# Editing a nanobody against a Cellulomonas MmcQ/YjbR protein

The target was a MmcQ/YjbR family DNA-binding protein from Cellulomonas.

Target sequence: MATWEDVAAAVTALPDTAEPTPRRWTAHGRGLVWERPLRRSDHEALGPDAWPGEIVCVRTPDLDAKDALLASAPDVWFTTPHFHGYPAVLARLERLDADEAAEVVTDGWLSLVPRRTARAWLDAHPEVAPG

Starting nanobody, numbered sequentially rather than by an antibody scheme: QVQLAESGGGLVQPGGSLRLSCSASGGFSMARVMGWYRQAPGKQRELVASITLMLFYDTNYADSVKGRFTISRDNVEKRVYLEMNNLKPEDTAVYYCNARRRKETYWGQGTQVTVSS

Co-folded model of the target and the binder:
Amino acid sequence: MATWEDVAAAVTALPDTAEPTPRRWTAHGRGLVWERPLRRSDHEALGPDAWPGEIVCVRTPDLDAKDALLASAPDVWFTTPHFHGYPAVLARLERLDADEAAEVVTDGWLSLVPRRTARAWLDAHPEVAPG
Amino acid sequence: QVQLAESGGGLVQPGGSLRLSCSASGGFSMARVMGWYRQAPGKQRELVASITLMLFYDTNYADSVKGRFTISRDNVEKRVYLEMNNLKPEDTAVYYCNARRRKETYWGQGTQVTVSS
């Protein structure tokens, strides 16, 4: 169960990030992850699936990554017609695992910062090969 | 959760070729690195080949397979392949597909490759 503190911690762990307004975070000045309450048109599109709790929107590296998240855990991840064709996905925050939130935020961040920054970060954080 | 399925193993004569395939359910693009490991009886599991799935698409190979094996990916079919050419008896092992995220590692069930006359 992720909280807004978990989302903030995931962003704070990454360089070149900021929170210009509460619960809106940027990477290299570009929107990375933010609170996104449902609007009237979203309620109309979602109907009984409209989540009454907290909703977070996260930038994805591309549309394939977005589709993978939507397919992997549809009880957590969702989208709306407003976000069609845009590489961002919504999550029901109370259903999102905190470690998963950190993973998805990190992937979004890697896609938003300059390539040399992303490469340097990956080199400094190598994934350990399983024993 | 990511689940991995391997296919393409079998019995082949020395000098032969096989193509292993690995599919990932639960999100191909959620993994940052995928690859192949192998384990012969009585030996430790060893890296054969790996490929990054984000940004740079770098490949890495064990010295023992360089020039004979090729790892590749197919984003449309959501698969990672290992093309194994000029197979030798010492390549005999169970081959495991592997996928990695920052905190998580996933393994397939393994597929047997046997190189014998």
């Amino acid at each position: 169960m992720a909280t807004w503190e978990d989302v903030a911690a995931a962003v704070t762990a990454l360089p070149d990030t900021a929170e210009p307004t509460p619960r809106r975070w940027t990477a290299h000045g570009r929107g990375l992850v933010w609170e996104r309450p449902l609007r009237r048109s979203d309620h109309e599109a979602l109907g009984p699936d409209a989540w009454p709790g907290e909703i977070v929107c996260v930038r994805t590296p591309d549309l394939d990554a977005k589709d993978a998240l939507l397919a992997s855990a549809p009880d957590v991840w969702f989208t709306t017609p407003h976000f069609h064709g845009y590489p961002a996905v919504l999550a029901r925050l109370e259903r999102l695992d905190a470690d998963e939130a950190a993973e998805v935020v990190t992937d979004g961040w890697l896609s938003l910062v300059p390539r040399r920054t992303a490469r340097a970060w990956l080199d400094a954080h190598p994934e350990v090969a399983p024993g | 959760q990511v689940q991995l399925a391997e296919s393409g193993g079998g019995l082949v004569q020395p000098g032969g070729s096989l193509r292993l395939s690995c599919s990932a359910s639960g999100g191909f693009s959620m993994a940052r690195v995928m690859g192949w490991y192998r384990q012969a009886p009585g030996k430790q599991r060893e890296l054969v080949a790996s490929i990054t799935l984000m940004l740079f698409y770098d490949t890495n190979y064990a010295d023992s397979v360089k020039g004979r094996f090729t790892i590749s990916r197919d984003n449309v079919e959501k698969r990672v392949y290992l093309e194994m050419n000029n197979l030798k008896p010492e390549d005999t092992a169970v081959y495991y597909c592997n996928a990695r995220r920052r905190k998580e590692t996933y393994w397939g069930q393994g597929t047997q490759v046997t190189v014998s006359s």

All structures were computer models, and every effect on binding was predicted by scoring them, not measured.

## CDR1 and the target's helices

Round 1 combined Ser29Pro and Arg32Asn in the binder's CDR1, and the variant was predicted to bind worse. Ser29 had hydrogen-bonded to the backbone of target Asp64, while Arg32 formed salt bridges with target Glu103 and Asp107. Proline has no hydroxyl and asparagine no charge, so either loss could have mattered, but the variant could not be placed reliably on the target. The starting sequence remained the working design.

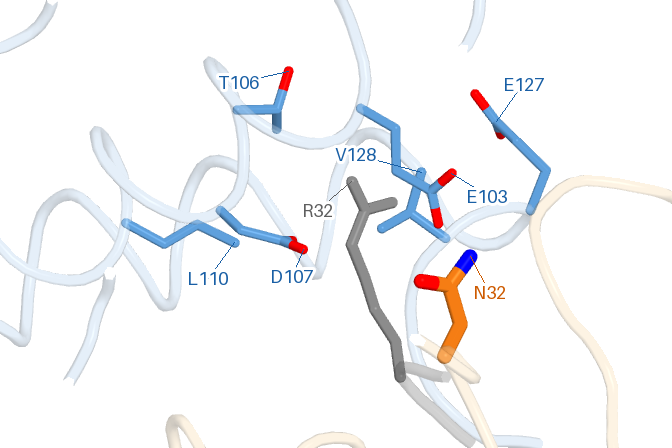
Arg32Asn near target Glu103 and Asp107, with the old side chain gray, the new one orange and target residues blue. Each close-up shows one of several predicted models, with close polar atoms joined by dashes; a bond that most other predictions lack is treated as absent in the text.

In round 2, the CDR1 edits Gly26Glu and Arg32Thr decreased predicted affinity and were dropped. Gly26 had only grazed target Ser72. Threonine is short and neutral, an unlikely substitute for arginine's salt bridges, although without a trustworthy model of the complex neither edit could be singled out.

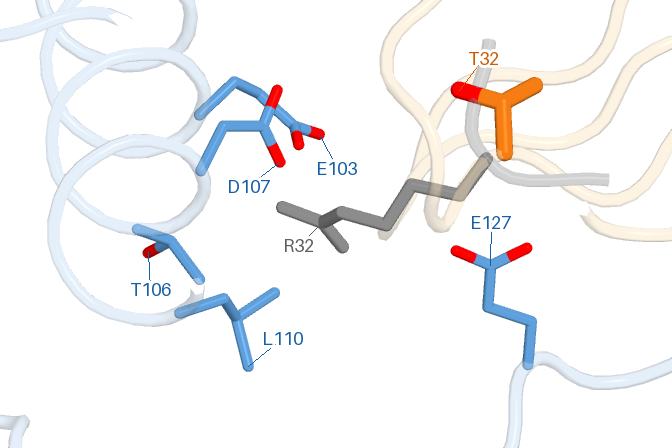
Arg32Thr, with the variant laid onto the earlier design's pose, near target Glu103 and Asp107.

Round 3 tried Met30Gln and Val33Thr, also in CDR1, and predicted affinity was essentially unchanged. Met30 had rested against target Leu69, whereas glutamine merely brushed Ala65, Ala68 and Ser72 on that helix. Thr33 gained a hydrogen bond to the backbone of target Pro130, where valine had made no consistent contact, but binder Ser29 lost its bond to target Asp64. Gains and losses may have cancelled, and neither edit was kept.

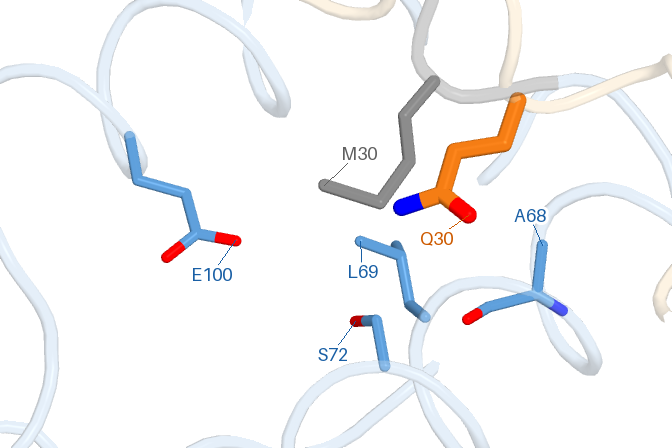
Met30Gln beside target Ala68, Leu69 and Ser72.

## Around target Glu103, Asp107 and the C-terminal tail

Round 4 made Arg102Tyr in CDR3, which was predicted to bind better. Both side chains lay against target Glu103, so the contacts do not explain the gain. The arginine had formed no salt bridge there, and a flat ring may simply have suited the surface better than a flexible chain. Tyr102 entered the working design.

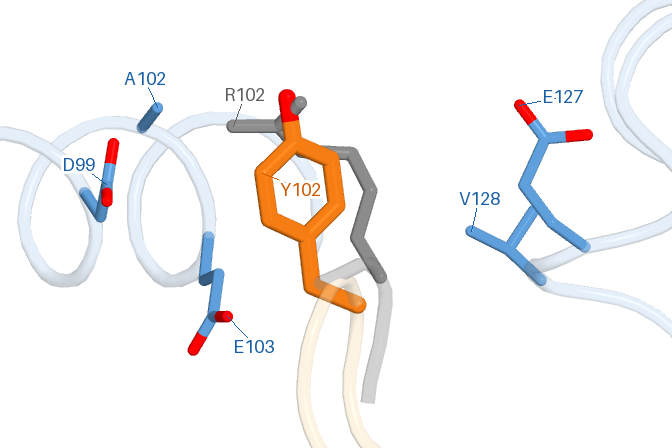
Arg102Tyr with target Asp99, Glu103 and Val128.

Round 5 paired Gly27Glu in CDR1 with Ser50Val in CDR2, and the result was far inferior by the score. Gly27 had lightly touched target Ala68 and Ser72, and Ser50 the target's terminal Gly131. No dependable binding mode emerged for the variant. Larger side chains may have crowded these margins, or the loop may have needed glycine's flexibility. Both edits were discarded.

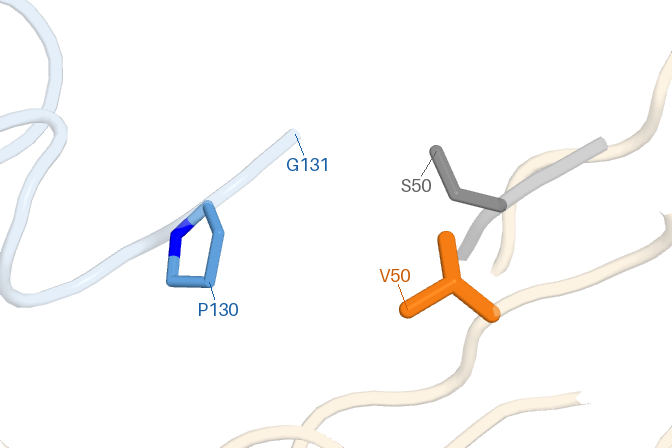
Ser50Val next to target Pro130 and Gly131.

In round 6, Arg32His in CDR1 and Met54Ile in CDR2 together increased predicted affinity. In the working design, Arg32 had a salt bridge to target Asp107 and leaned on target Val128; histidine kept both partners, now reaching Asp107 through a hydrogen bond. Met54 had touched target Pro61, Asp107 and Leu110, of which isoleucine retained only Leu110. Meanwhile, binder Tyr102 gained hydrogen bonds to the target's Asp107 and Glu103 backbone, plus contact with Thr106. The more compact residues may have let the tyrosine settle in, though their separate contributions were unknown. Both were carried forward.

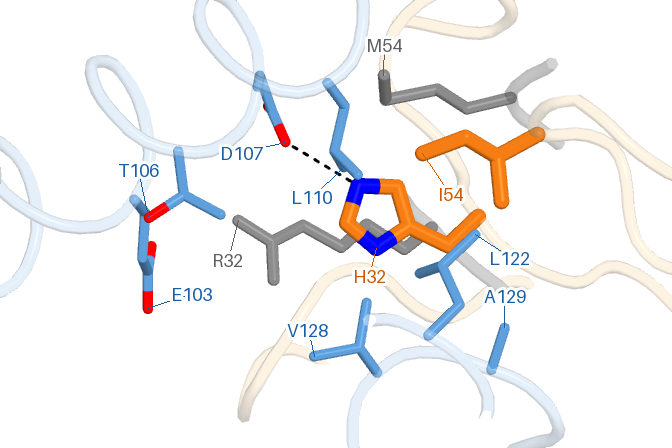
Arg32His and Met54Ile among target Asp107, Leu110 and Val128.

Round 7 introduced Val33Leu in CDR1 and Arg101His in CDR3, a pair predicted to be severely damaging. Val33 by now sat against target Ala129 and Pro130, and Arg101 formed salt bridges with target Glu103 and Asp107. Histidine, shorter and mostly neutral, would struggle to replace those bridges, and leucine might crowd the tail. The variant's placement was too uncertain to test either idea, and it was set aside.

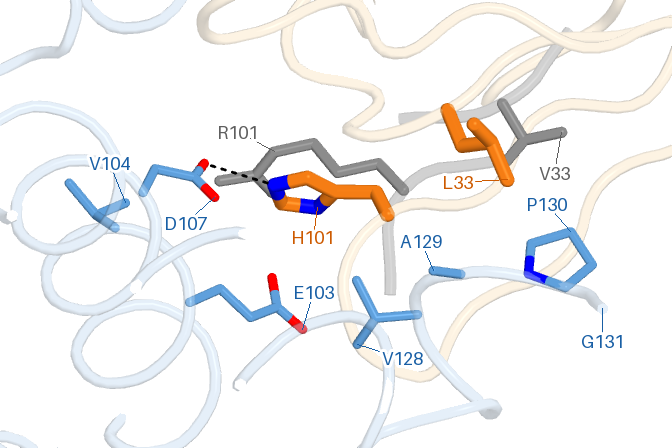
Arg101His and Val33Leu with target Glu103, Asp107, Ala129 and Pro130.

## Contacts across the three loops

With Ser29Gly in CDR1 and Leu55Ile in CDR2, round 8 was superior by the score. Ser29's contact with target Asp64 gave way to glancing approaches to Asp64, Ala65 and Ala68. Leu55 had met target Leu110 and Ala118, with a backbone hydrogen bond to target Arg115; isoleucine instead nestled against Leu110 and Ser111. A better fit of the branched side chain or a freer CDR1 could each have helped. The working design took both edits.

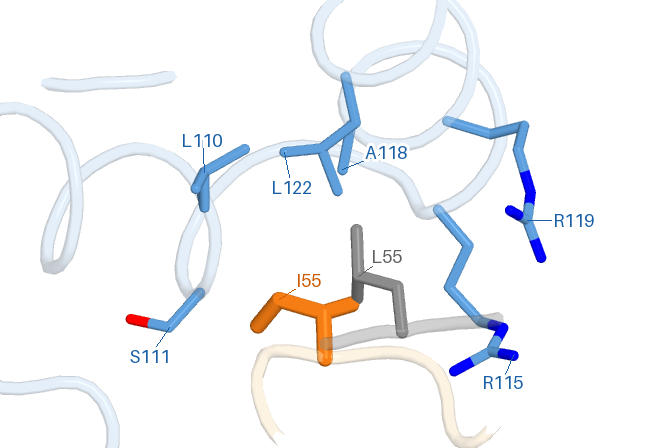
Leu55Ile near target Leu110, Ser111, Arg115 and Ala118.

Round 9 tested Tyr102Ile in CDR3, and predicted affinity decreased sharply. Isoleucine still contacted target Glu103, Thr106 and Val128 and bonded to Glu103 through its own backbone, but the tyrosine's hydrogen bonds to Asp107 and the Glu103 backbone were gone. Binder Arg101 also lost its bridge to Asp107, and binder His32 its bond to the Val128 backbone. New contacts from neighbouring residues to Glu103 evidently did not compensate. Tyrosine stayed, apparently supporting a polar network that hydrophobic bulk alone could not.

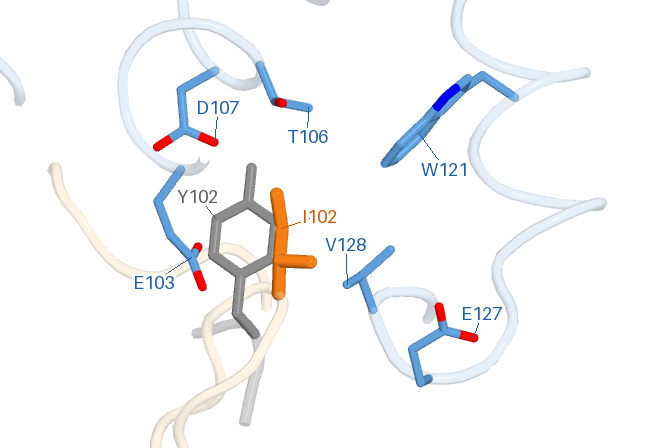
Tyr102Ile among target Glu103, Thr106, Asp107 and Val128.

Arg101Lys, the CDR3 edit of round 10, was predicted to be tolerated, with no real change. That was surprising, because arginine's salt bridges to target Glu103 and Asp107 shrank to a faint contact with Asp107, and binder Met30 and Tyr102 lost some packing. Perhaps a positive charge near this acidic patch sufficed without exact pairing. Arg101 was retained.

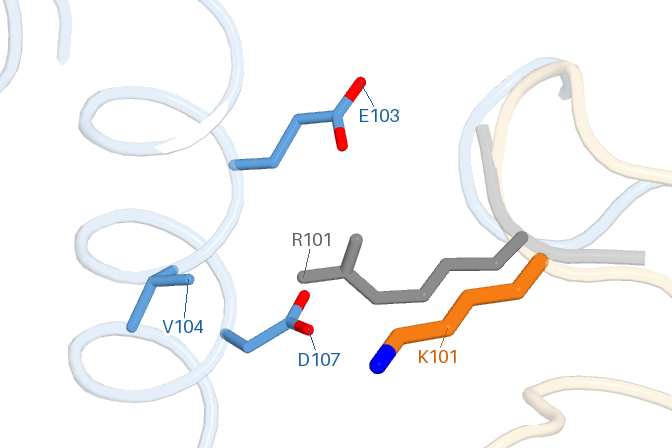
Arg101Lys beside target Glu103, Val104 and Asp107.

In round 11, Phe28Leu in CDR1 was predicted to be advantageous. Neither residue engaged the target consistently. Elsewhere, binder Ile54 gained contact with target Pro61, while binder Met30 and Tyr102 parted from target Leu69 and Thr106, respectively. These shifts offer no clear explanation, though an indirect effect on loop shape is plausible. Leu28 joined the working design.

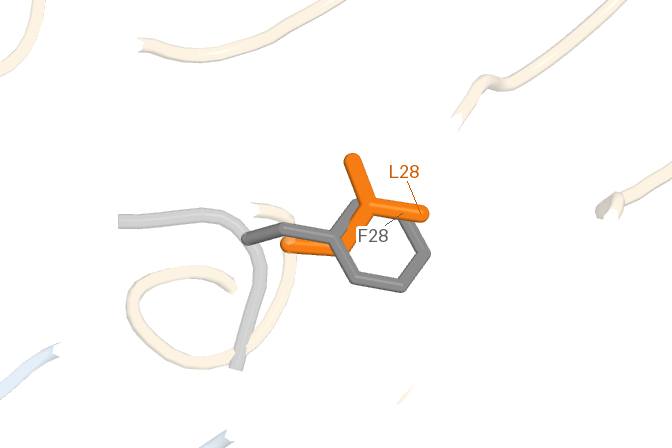
Phe28Leu, with no target residue close enough to be drawn.

## CDR2 and target Arg119

Round 12 made Asp58Leu in CDR2, and the variant was predicted to bind much worse. Asp58 had formed a salt bridge with target Arg119, and with leucine the nanobody found no convincing position. Putting a hydrocarbon of similar size in place of the carboxylate probably removed an important electrostatic anchor. The aspartate was kept.

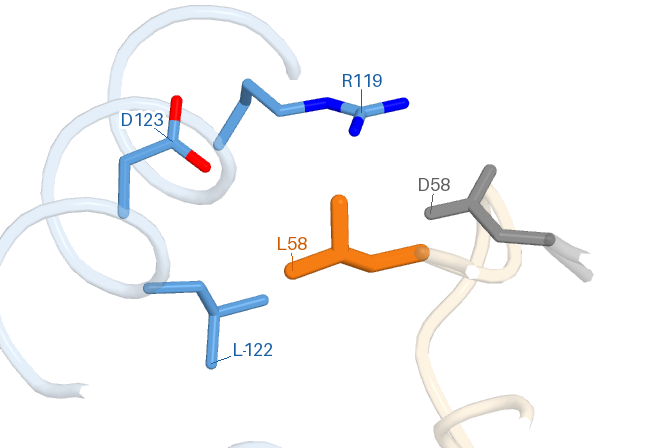
Asp58Leu near target Arg119, Leu122 and Asp123.

## The target's Asp64–Ser72 helix and neighbouring surfaces

Round 13 combined Met30Ile in CDR1 with Glu104Lys in CDR3 and was inferior by the score. Met30 had lain against target Ala68 and Ser72; isoleucine shifted to Ala65 and Leu69. Glu104 had lacked a stable partner, and lysine only skimmed target Glu100 and Glu103 despite its complementary charge. Amid other rearrangements, binder Arg101 lost its bridge to Glu103, which may have contributed. Neither edit was adopted.

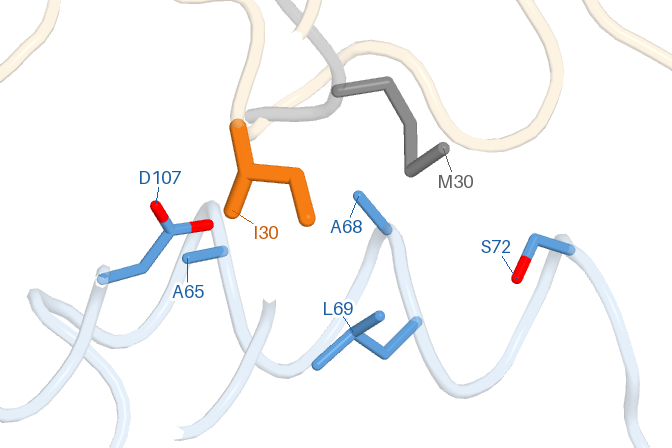
Met30Ile with target Ala65, Ala68, Leu69 and Ser72.

In round 14, Met30Ile came with Tyr57Glu in CDR2, and predicted affinity again decreased. Ile30 held target Ala68 but not Ser72, and binder position 57 made no lasting contact as either residue. Binder Ile54 left target Pro61, and the backbone-to-backbone hydrogen bond between binder Tyr102 and target Val128 disappeared. The shared Met30Ile was a suspect but had not been isolated, and the working design stood.

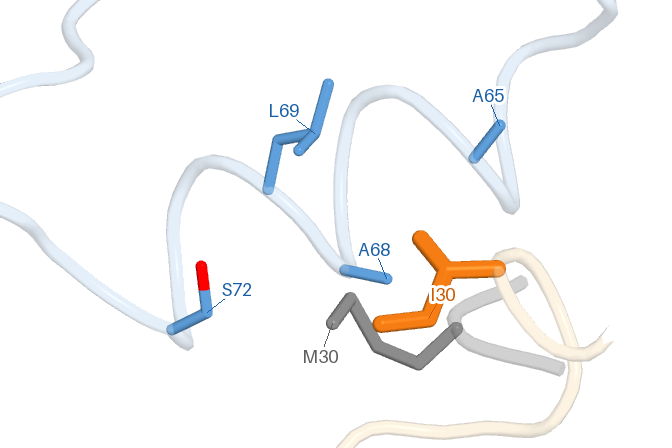
Met30Ile alongside target Ala68 and Ser72.

Round 15 brought Gly29Leu in CDR1 together with Tyr102Asn in CDR3, which was predicted to be highly damaging. Leucine lost even glycine's light touch on the target helix. Asn102 hydrogen-bonded to target Glu103 and kept the backbone bond to target Val128, but gave up the packing against Val128 and all contact with target Asp107. As in round 9, losing the link to Asp107 may have been costly, although Leu29 could share the blame. Both edits were rejected.

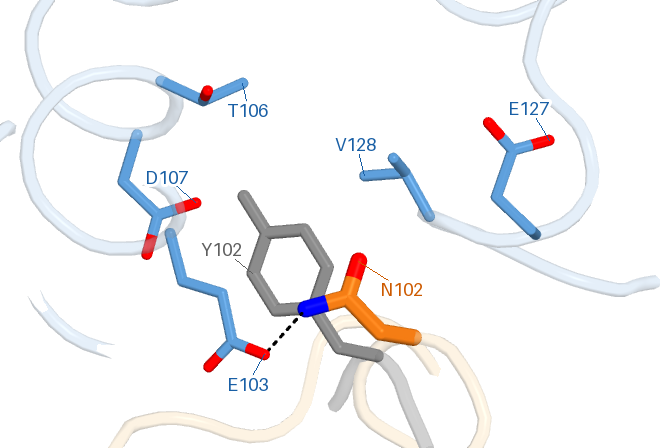
Tyr102Asn among target Glu103, Asp107 and Val128.

Round 16 tested Met30Ile alone, and it was predicted to bind worse. Isoleucine exchanged target Ala68 and Ser72 for Ala65, Leu69 and Asp107. Binder His32 moved from target Ala129 to Val128, binder Ile54 from target Pro61 to Asp107, and binder Tyr102 lost its backbone bond to Val128. The edit thus carried a cost of its own, perhaps because a stiff, β-branched side chain seated the loops differently from flexible methionine. Met30 stayed.

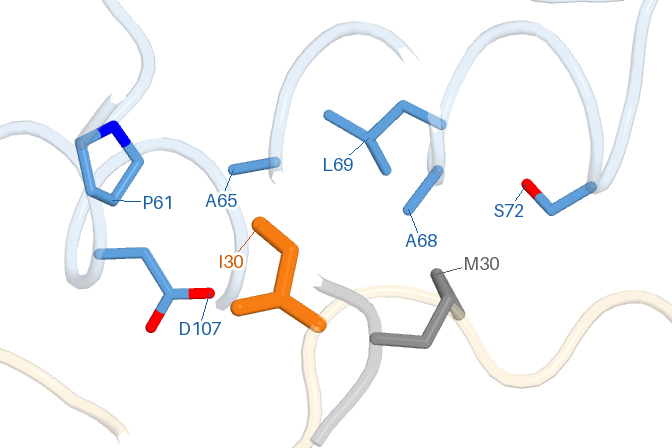
Met30Ile near target Pro61, Ala65, Leu69 and Asp107.

Round 17 paired Met30Ile with Met34Val, both in CDR1, and proved inferior by the score. Neither residue at binder position 34 held a contact with the target. Ile30 touched target Ala65, Ala68 and Leu69 but not Ser72. Despite some added packing elsewhere, binder Ile54 again lost target Pro61 and binder Tyr102 its backbone bond to target Val128. Met30Ile could plausibly account for the result, and the pair was not kept.

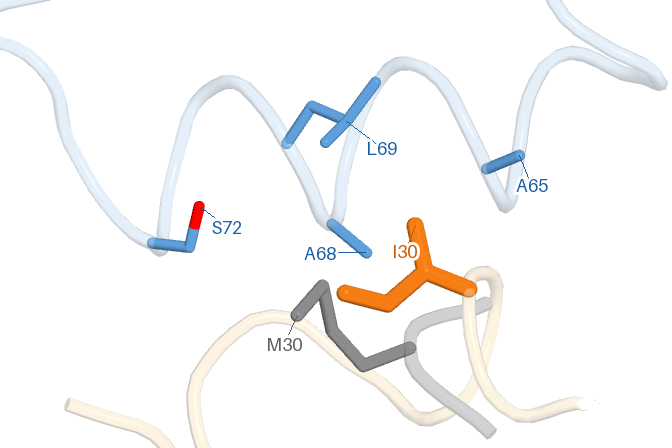
Met30Ile beside target Ala65, Ala68, Leu69 and Ser72.

## The whole interface

The best design overall was the one from round 11, carrying Phe28Leu, Ser29Gly, Arg32His, Met54Ile, Leu55Ile and Arg102Tyr. It was predicted to bind far better than the starting nanobody, and its interface was modelled with confidence.

Final sequence: QVQLAESGGGLVQPGGSLRLSCSASGGLGMAHVMGWYRQAPGKQRELVASITLIIFYDTNYADSVKGRFTISRDNVEKRVYLEMNNLKPEDTAVYYCNARRYKETYWGQGTQVTVSS

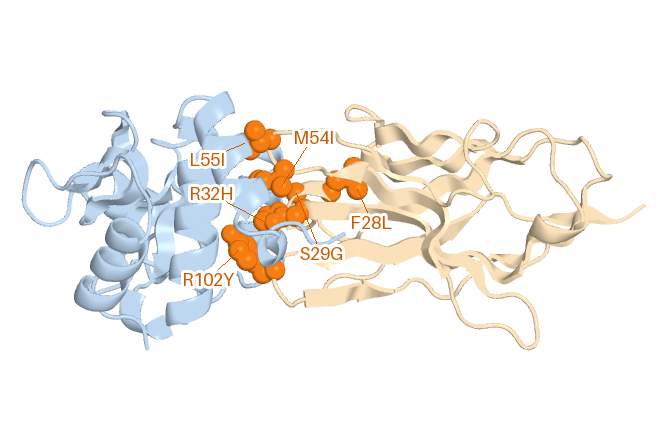
The whole final complex, with the target pale blue, the binder pale orange and side chains that differ from the start as orange spheres.

The predictions favor a binder that surrounds target Glu103 and Asp107 with hydrogen-bonding and positive groups. That means tyrosine at binder position 102, offering both a ring and a hydroxyl, and arginine or lysine at 101. Histidine at 32 linked target Asp107 to Val128 in the models, while binder Val33 and Arg100 lay along the tail at target Ala129 and Pro130.

In CDR2, they favor hydrophobic side chains beside an acidic anchor. Ile54 met target Pro61, Ile55 met target Leu110 and Ser111, Phe56 covered the target helix from Arg115 to Leu122, and Asp58 paired with target Arg119. Against the target's Asp64–Ser72 helix, they favor a flexible, unbranched residue such as methionine at 30, preceded by Leu28 and Gly29, with framework Lys78 forming a salt bridge to Asp64. Gly29, His32, Ile54 and Ile55 arrived in paired edits, and Phe56, Lys78 and Arg100 were never varied, so their individual worth is uncertain.

The predictions argue most directly against isoleucine at binder positions 102 or 30 and against replacing the charge of Asp58 with leucine. From paired edits only, they also caution against asparagine at 102, short neutral residues at 32, histidine at 101, and larger side chains at 27, 29, 33 and 50.